The target was a cellulose binding domain-containing protein from Luedemannella, represented here by a sequence that may be just one of its domains.

Target sequence: MRHTTIRGLAAAAVAGLAAVSIAPSPAVAATPAITCEYILWAKWRGGFGADIEVRNTGPAISNWVVRWSFDHPTTVVTTWNAVLTQTPDQVATATSVPWNTTLATNALLRFGWSAVAAVTEVPTDLTVNGVPC

The starting design was a helical minibinder of 72 residues: SEELVKEIFRLFEKAKKAAKEIGEEEEYNFLSRMEKGFRQQVDKVDEDKAEILRKALIENYEELKEEKKKQQ

Modelled complex:
Amino acid sequence: MRHTTIRGLAAAAVAGLAAVSIAPSPAVAATPAITCEYILWAKWRGGFGADIEVRNTGPAISNWVVRWSFDHPTTVVTTWNAVLTQTPDQVATATSVPWNTTLATNALLRFGWSAVAAVTEVPTDLTVNGVPC
Amino acid sequence: SEELVKEIFRLFEKAKKAAKEIGEEEEYNFLSRMEKGFRQQVDKVDEDKAEILRKALIENYEELKEEKKKQQ
């Protein structure tokens, strides 16, 4: 028993698939699963202190990575509730510490730092695990 | 170095005192939080970052001194 040449089936499927694929439902166009708030809690002429709050309404994530750029030269001196590293070109990365490795559904993550900088602005390129927030 | 770290702590005390004298409570709280974090991480802060911090503390202290003069 041999299957008929499925090539005719492929031609019919292509026509059907093209019609179905033109207007996909935007079921995921609703509320973002990850949101961030950048909190500048203190600013002086030689430095600043800031926190980032991350809220998760999606599936739990483990070993989260928050990444952003400082728009001006910034030297991070202290950190709280995260391991923070930065590159010479001012890309900053925050990763978890032992007590906050999992960001559960409906949970809040908050970490912070203090830094030396002559000028600071709120970053516009925040991501969590590569997803803009 | 140990000398740089000792100077940074002296500068924190001078800047905090100056902020307190002119009623700059938010500045005092910021300096206190930064000092606490520096003390906890002093073994991890490299010398280049410590030098940047030292210079910033000197400038902050000088600004607080100037603000006090303007209040008089």
């Amino acid at each position: 028993m041999r299957h008929t040449t499925i090539r005719g089936l492929a031609a019919a499927a292509v026509a059907g698939l093209a019609a179905v694929s033109i207007a996909p439902s935007p079921a995921v166009a609703a509320t973002p699963a990850i949101t961030c708030e950048y909190i500048l809690w203190a600013k002086w002429r030689g430095g600043f202190g800031a926190d980032i709050e991350v809220r998760n309404t999606g599936p739990a994530i483990s070993n989260w990575v928050v990444r952003w750029s400082f728009d001006h030269p910034t030297t991070v001196v202290t950190t709280w509730n995260a391991v923070l590293t930065q590159t010479p070109d001012q890309v900053a990365t925050a990763t978890s510490v032992p007590w906050n490795t999992t960001l559960a559904t409906n949970a809040l993550l908050r970490f912070g730092w203090s830094a030396v900088a002559a000028v600071t602005e709120v970053p516009t390129d925040l991501t969590v695990n590569g997803v803009p927030c | 170095s140990e000398e740089l770290v000792k100077e940074i702590f002296r500068l924190f005390e001078k800047a905090k005192k100056a902020a307190k004298e002119i009623g700059e409570e938010e500045e005092y709280n910021f300096l206190s939080r930064m000092e606490k974090g520096f003390r906890q991480q002093v073994d991890k802060v490299d010398e280049d970052k410590a030098e940047i911090l030292r210079k910033a503390l000197i400038e902050n202290y000088e600004e607080l001194k100037e603000e006090k003069k303007k209040q008089q």

The site lay mostly on the target's strands, taking in W41 to W44, G47 to G49, T75 to W80, S114 and V116, along with the loop residues R45 and G46. The binder met it with helices 2 and 3. All structures and binding effects described here were predicted by computation, and none was measured. Each variant was made from the best design so far, called the template, and compared with it.

The first variant combined R33N, F38I and K49S, and the predicted verdict was destabilizing for binding. In the starting design, binder R33 on helix 2 lay against target W41 and W80 and formed a salt bridge with D51. Binder F38 grazed target V77 and T78, while K49 on helix 3 rested on target T75. The variant had no reliable pose, so its contacts could not be read. Shortening both basic side chains may have cost surface contact and the salt bridge, but no edit could be singled out. The template stayed as it was.

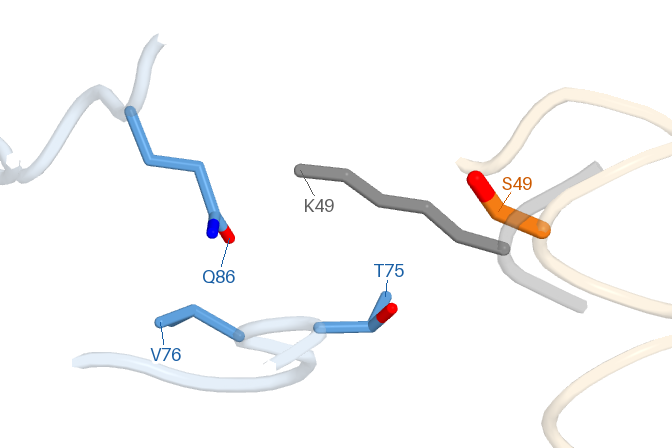
K49S near target T75, V76 and Q86, with the variant laid onto the earlier pose, the old side chain gray, the new one orange and target residues blue. These views use one predicted model apiece and draw its polar contacts as dashes; a bond that most other predictions lack is treated as absent in the text.

One edit was made to binder helix 2, E27Y, and the computed outcome was essentially no change. Glutamate and tyrosine both leaned on target W44, and binder N60 gained a hydrogen bond to the backbone of target R45. An aromatic ring beside the tryptophan apparently offered no net advantage, and E27 was retained.

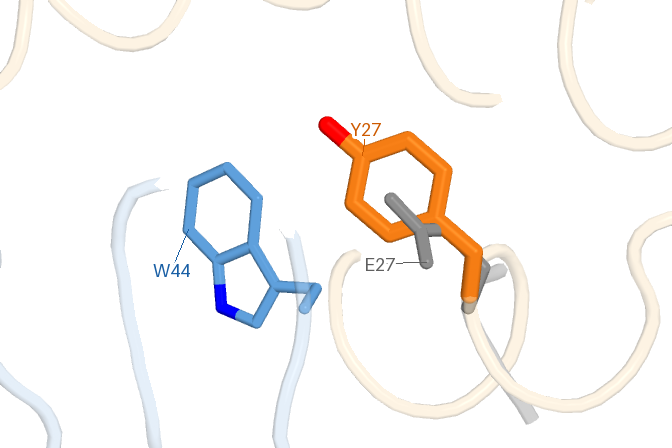
E27Y beside target W44.

M34L, also on helix 2, left the modelled interaction with the target about where it had been. The methionine had reached target W44 and S114, whereas the shorter, branched leucine met only W44. Either hydrophobic side chain seemed adequate in this setting, and the template was unchanged.

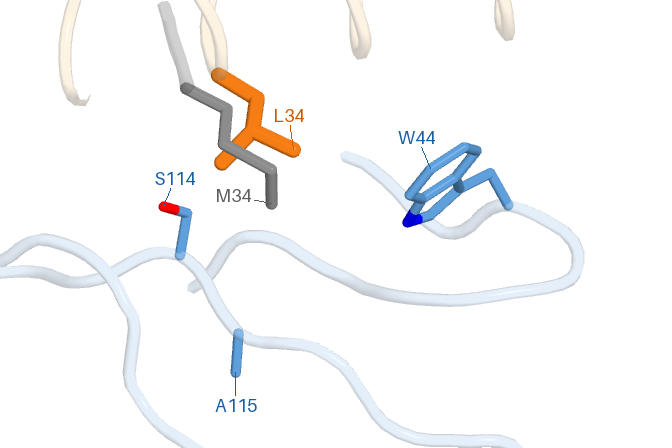
M34L with target W44, S114 and A115.

Next came F12Y, E24Y and M34L together, which were predicted to help binding greatly. Binder position 12, on helix 1, made no lasting target contact as either residue. Position 24, in a loop, went from no lasting contact to brushing target R45. L34 gave up the methionine's contact with target S114 and now sat against W41 and A42 as well as W44. Binder F30 shifted too, leaving target W44 and F48 and meeting K43.

Because M34L alone had been neutral, one or both tyrosines presumably mattered, perhaps by altering how the helices sat. Their sparse contacts did not explain the size of the gain. This variant became the template, with all three edits.

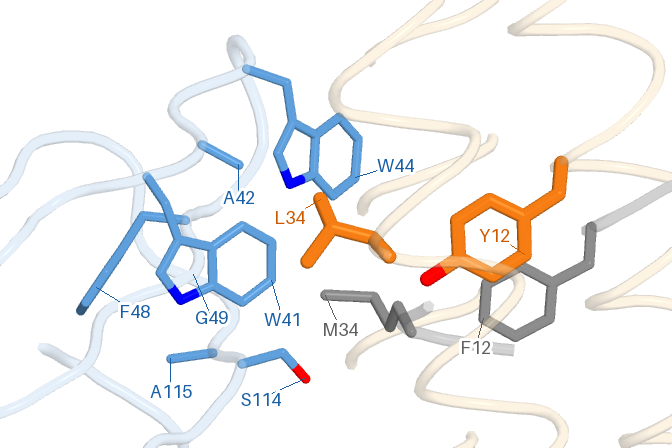
M34L and F12Y, with target residues including W41, A42, W44 and F48.

The K49H variant fell far short of the template in predicted binding. The histidine kept the lysine's contact with target T75 and added a hydrogen bond to the backbone of V76. Elsewhere, however, binder L34 lost target W41 and A42, and binder L57 lost W44, while F30 returned to that tryptophan. The new hydrogen bond may have come at the price of a poorer hydrophobic fit across the site. K49 was kept.

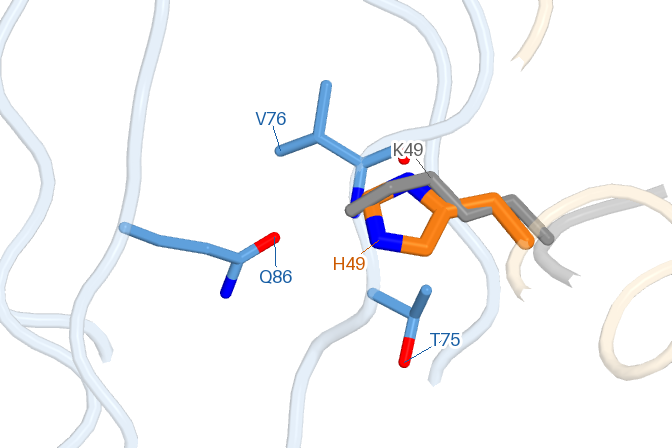
K49H near target T75, V76 and Q86.

I52L, on binder helix 3, was expected to lower affinity. The isoleucine had spanned target T75 and V116, but leucine touched only T75, and neighbouring binder L53 lost target V77. Leucine is the same size but branches one carbon farther from the backbone, which probably suited this patch of strand less well. The edit was dropped.

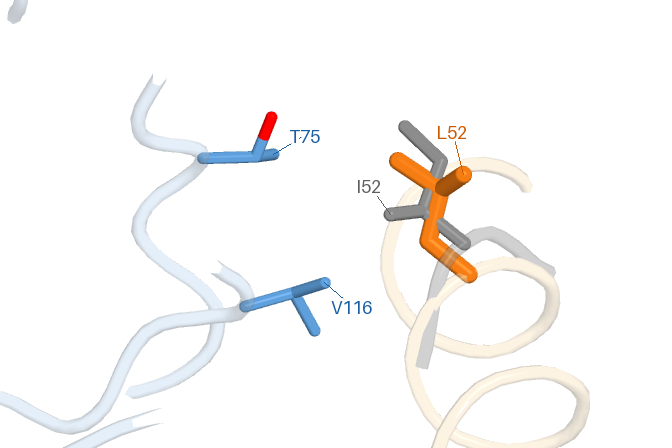
I52L with target T75 and V116.

For I52V, at the same position, the computed verdict was neutral for binding. Valine preserved the contacts with both target T75 and V116. It shares isoleucine's branch at the beta carbon, so the two substitutions suggested that bulk close to the helix mattered more here than length. The template kept I52.

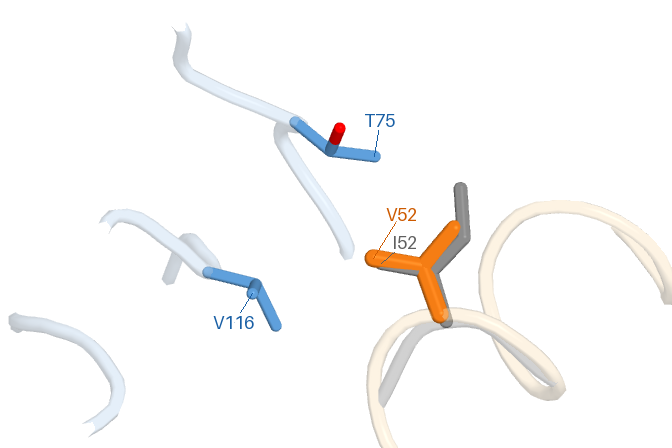
I52V with target T75 and V116.

The edit F30L was made to helix 2, and the predicted outcome was a steep decline. The phenylalanine had covered target W41, A42 and K43, while leucine retained only A42. Binder L34 also lost its contact with A42. Leucine seemed to surrender the ring's coverage of this strand without supplying any interaction in its place, and it was not adopted.

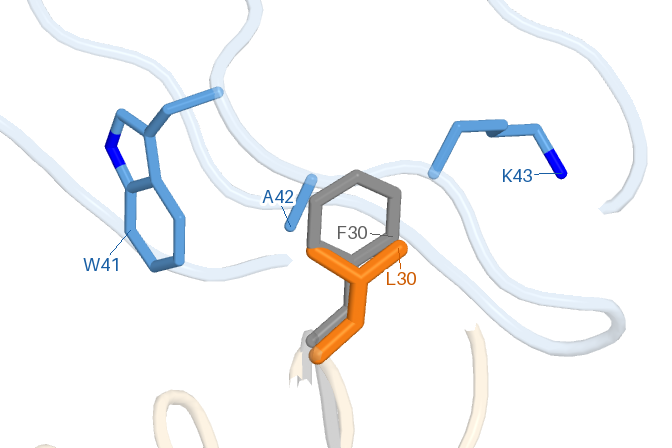
F30L against target W41, A42 and K43.

E27D sharply weakened the modelled interaction. In this template, binder E27 formed a salt bridge with target R45. Aspartate, with the same charge but one methylene fewer, lost the bridge and only skimmed W44. Binder F30 moved onto target W44 and F48, and L34 came away from W41 and A42. Since the longer tyrosine had been tolerated in the starting design, reach seemed a likelier requirement than charge alone. E27 stayed.

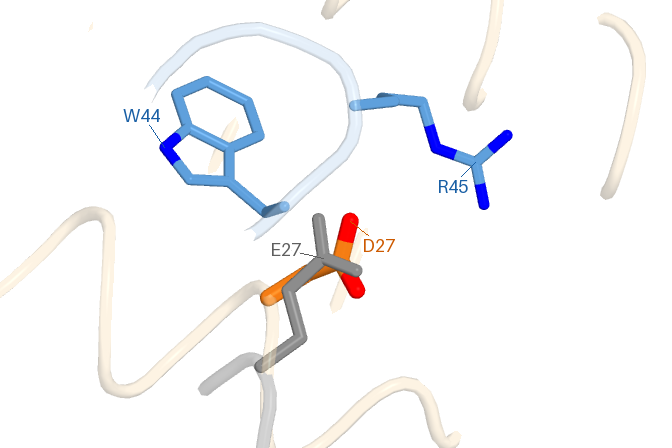
E27D near target W44 and R45.

Then came G37M, on helix 2, which helped binding in the prediction. Glycine had made only glancing contact with target T78 and W80. Methionine extended to lie against both W41 and W80, and binder L34 picked up target F48. A flexible, sulfur-containing chain fits well against tryptophan rings and probably filled space that glycine had left empty; methionine also favors a helix more than glycine does. G37M was carried into the template.

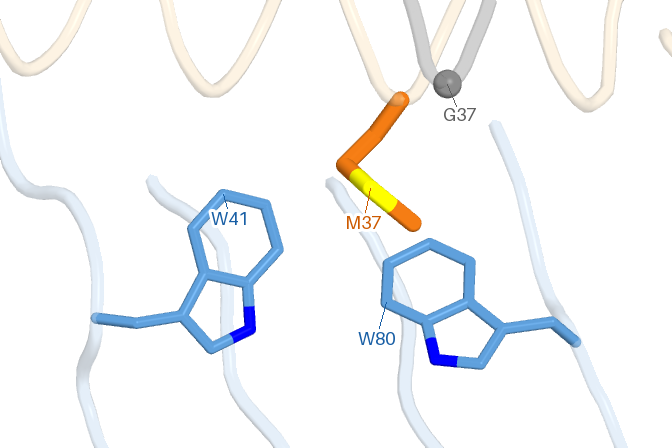
G37M with target W41 and W80.

The V5I variant's computed binding paralleled the template's. Position 5 lay on binder helix 1, and neither valine nor isoleucine made sustained contact with the target. A conservative edit away from the interface presumably had little to act on, and it was not taken forward.

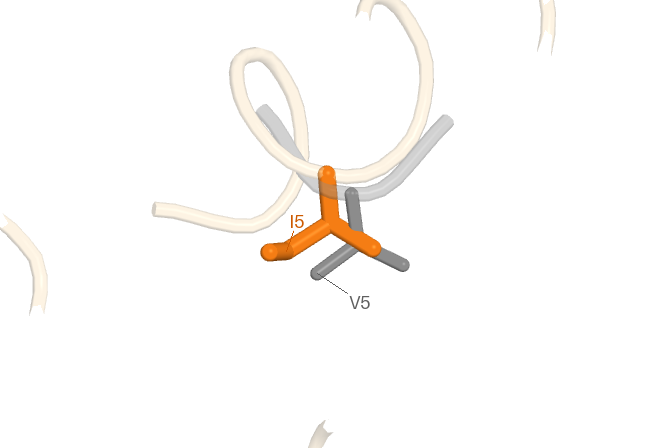
V5I, with no target residue close enough to be drawn.

R33K in the binder was expected to leave affinity roughly intact. The arginine had both rested on target W41 and hydrogen-bonded to its backbone. Lysine kept the side-chain contact without the hydrogen bond, and binder L34 lost target F48. A long basic side chain along W41 appeared to be enough, with that particular bond contributing little. R33 remained in the template.

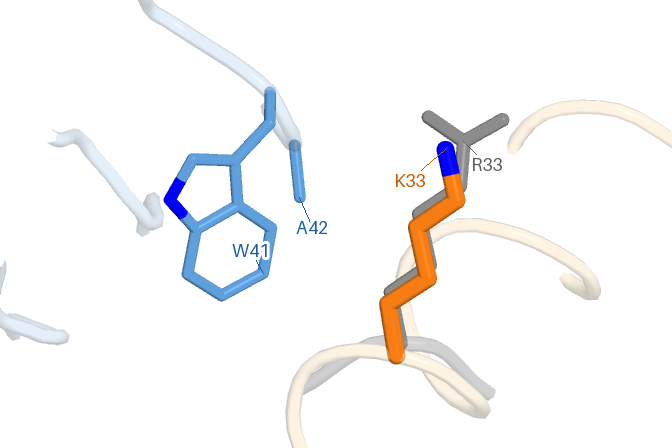
R33K beside target W41 and A42.

The following variant carried L34I, F38A and A56V, and the predicted verdict was strongly destabilizing for binding. The binder adopted a different pose. Where L34 had nestled among target W41, A42, W44 and F48, isoleucine met only K43. Binder position 38 lost its faint contact with target T78, and position 56 on helix 3 moved from target V116 to W44. Beta-branched side chains at 34 and 56 may have been hard to accommodate in the original pose, though the edits could not be separated. None was kept.

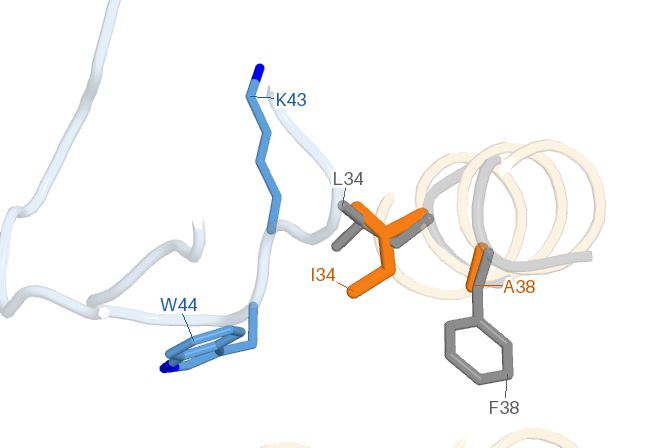
L34I and F38A with target K43 and W44, the old binder laid onto the new pose.

Three edits were made together, E27W, M37L and A56M, and the computed outcome was a large decline. Binder W27 lay against target W44 and R45 but could not form the glutamate's salt bridge. L37 held target W41 and lost W80, while M56 added G46 to the alanine's contact with V116.

The surroundings also rearranged. Binder F30 left target W41 for W44 and G47, L31 lost W44, and R33 lost its hydrogen bond to the W41 backbone, although binder Q41 gained one to the backbone of target T79. Extra bulk near the target's loop and shorter reach at 37 were both plausible causes. The template stood.

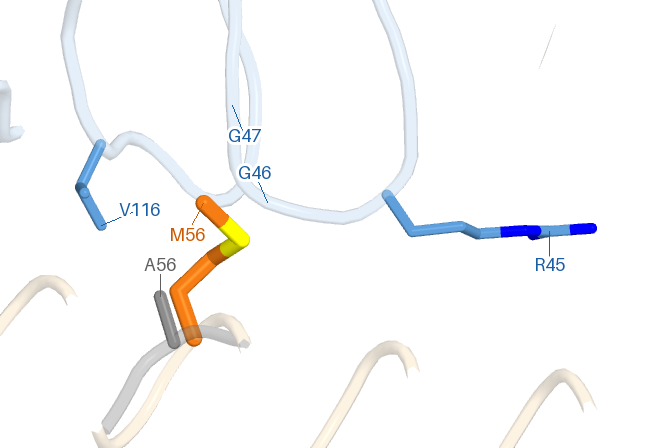
A56M near target R45, G46, G47 and V116.

The combination of F30I, R33Q and L57Y greatly weakened the predicted interaction. Binder I30 kept target A42 but traded W41 and K43 for W44. Q33 stayed against target W41 without the arginine's backbone hydrogen bond, and Y57 on helix 3 met W44 as leucine had. Binder L34 lost target W41, A42 and F48. New hydrogen bonds from binder Q41 and K49 to the backbones of target T79 and V76, respectively, evidently did not compensate. The result resembled F30L, but could not be assigned to position 30 alone, and the edits were discarded.

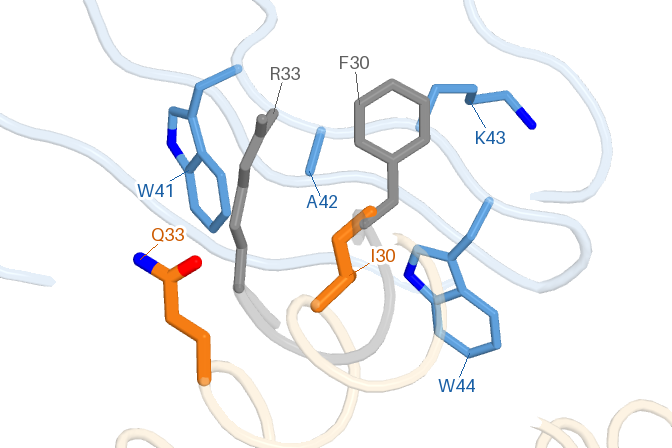
F30I and R33Q along target W41, A42, K43 and W44.

Next was F30S, which was predicted to help binding greatly. Serine gave up the ring's contact with target W41, kept A42 and K43, and formed a hydrogen bond to the K43 backbone. Binder A15 on helix 1 now reached target W44, and E27 settled against R45, although L34 lost W44.

The small side chain probably let the helices approach more closely while its hydroxyl engaged the strand's backbone. That reading also fitted the leucine and isoleucine variants, which offered neither the ring's breadth nor serine's compactness and hydrogen bond. F30S joined the template.

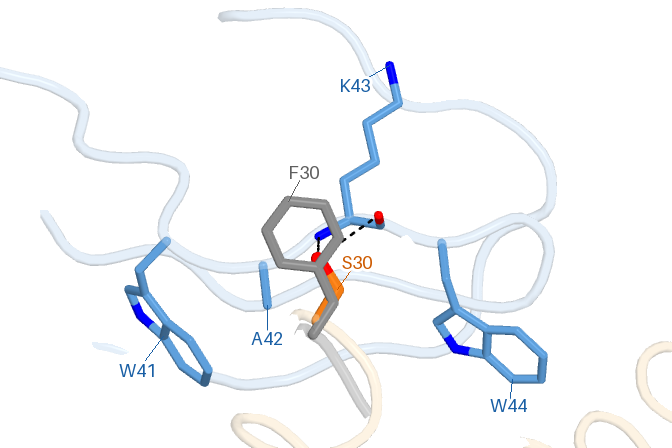
F30S along target W41, A42, K43 and W44.

The L34F variant underperformed the template in modelled binding. Leucine had fitted against target W41, A42 and F48, whereas phenylalanine met K43 and W44 in a different binder pose. The rigid ring was probably too large for the leucine's place. As in the variant carrying isoleucine here, a change of shape at 34 came with a shift of the whole binder. L34 was retained.

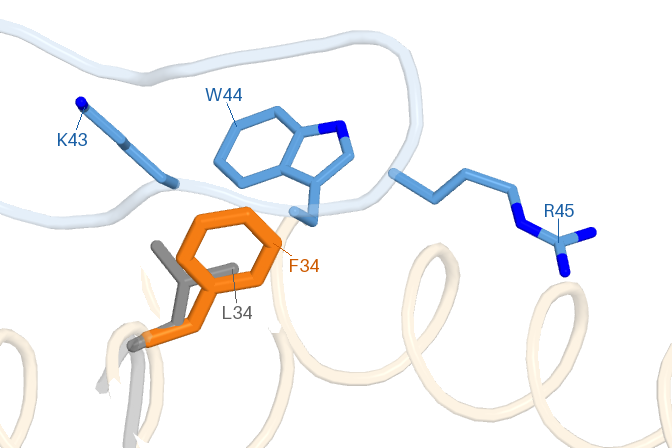
L34F with target K43, W44 and R45, the old binder laid onto the new pose.

S30F, L34M and M37S together were expected to lower affinity substantially. The restored binder F30 spread over target W41, A42, W44, G47 and F48, but the serine's hydrogen bond to K43 was gone. M34 left target W41, A42 and F48 for S114, and S37 exchanged both tryptophans for a hydrogen bond to T78. Binder Q41 gained a bond to the target T79 backbone, while A15 lost W44 and E27 lost its close contact and backbone hydrogen bond with R45. Broad coverage by the ring apparently could not replace the earlier fit, though the share of each edit was unknown. The template was unchanged.

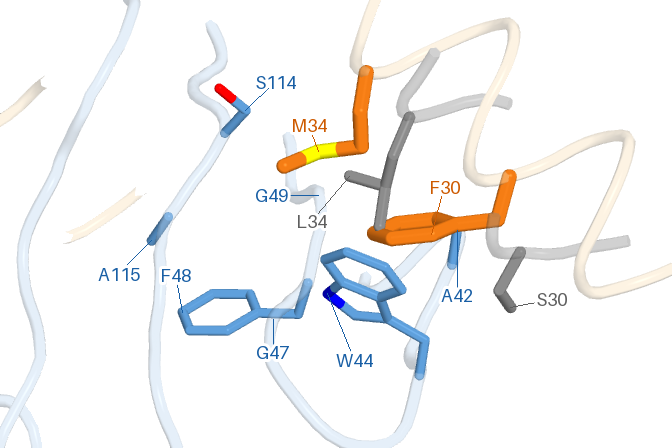
S30F and L34M, with target residues including A42, W44, F48 and S114.

The best design overall was therefore the F30S variant, carrying F12Y, E24Y, F30S, M34L and G37M. Its predicted binding was far better than that of the starting design, and its interface was modelled with confidence.

Final sequence: SEELVKEIFRLYEKAKKAAKEIGYEEEYNSLSRLEKMFRQQVDKVDEDKAEILRKALIENYEELKEEKKKQQ

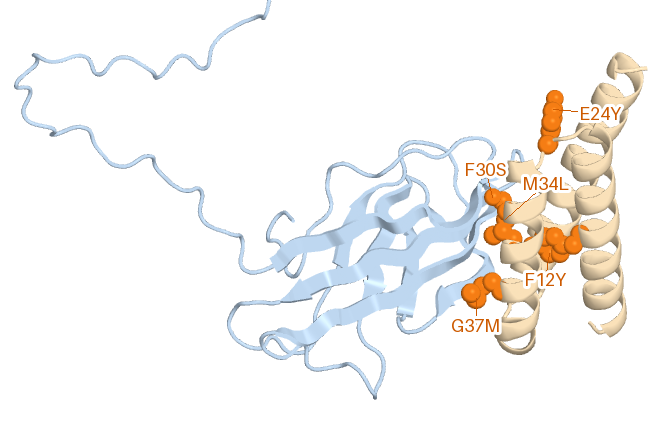
The whole final complex, with the target pale blue, the binder pale orange and side chains that differ from the start as orange spheres.

Taken together, the predictions favored a binder whose helix 2 fitted closely along the target's W41 to W44 strand. That meant a small serine at binder position 30 bonding to the K43 backbone, leucine at 34 against W41, A42 and F48, methionine at 37 spanning W41 and W80, and arginine or lysine at 33. Target W44 was surrounded by binder A15, E27, L31, L57 and N60, and target R45 formed salt bridges with binder E27, E63 and E67, though several of these positions were never varied. On helix 3, the predictions favored lysine at 49 and a beta-branched isoleucine or valine at 52, which with L53 and A56 covered target T75, V77 and V116. Tyrosines at 12 and 24 were favored as part of a group, for reasons that remained unclear.

The edits to avoid, by these predictions, were aspartate at 27, leucine or a return to phenylalanine at 30, phenylalanine at 34, histidine at 49 and leucine at 52. A new hydrogen bond did not make a variant better when binder position 34 lost its seat against target W41 and A42.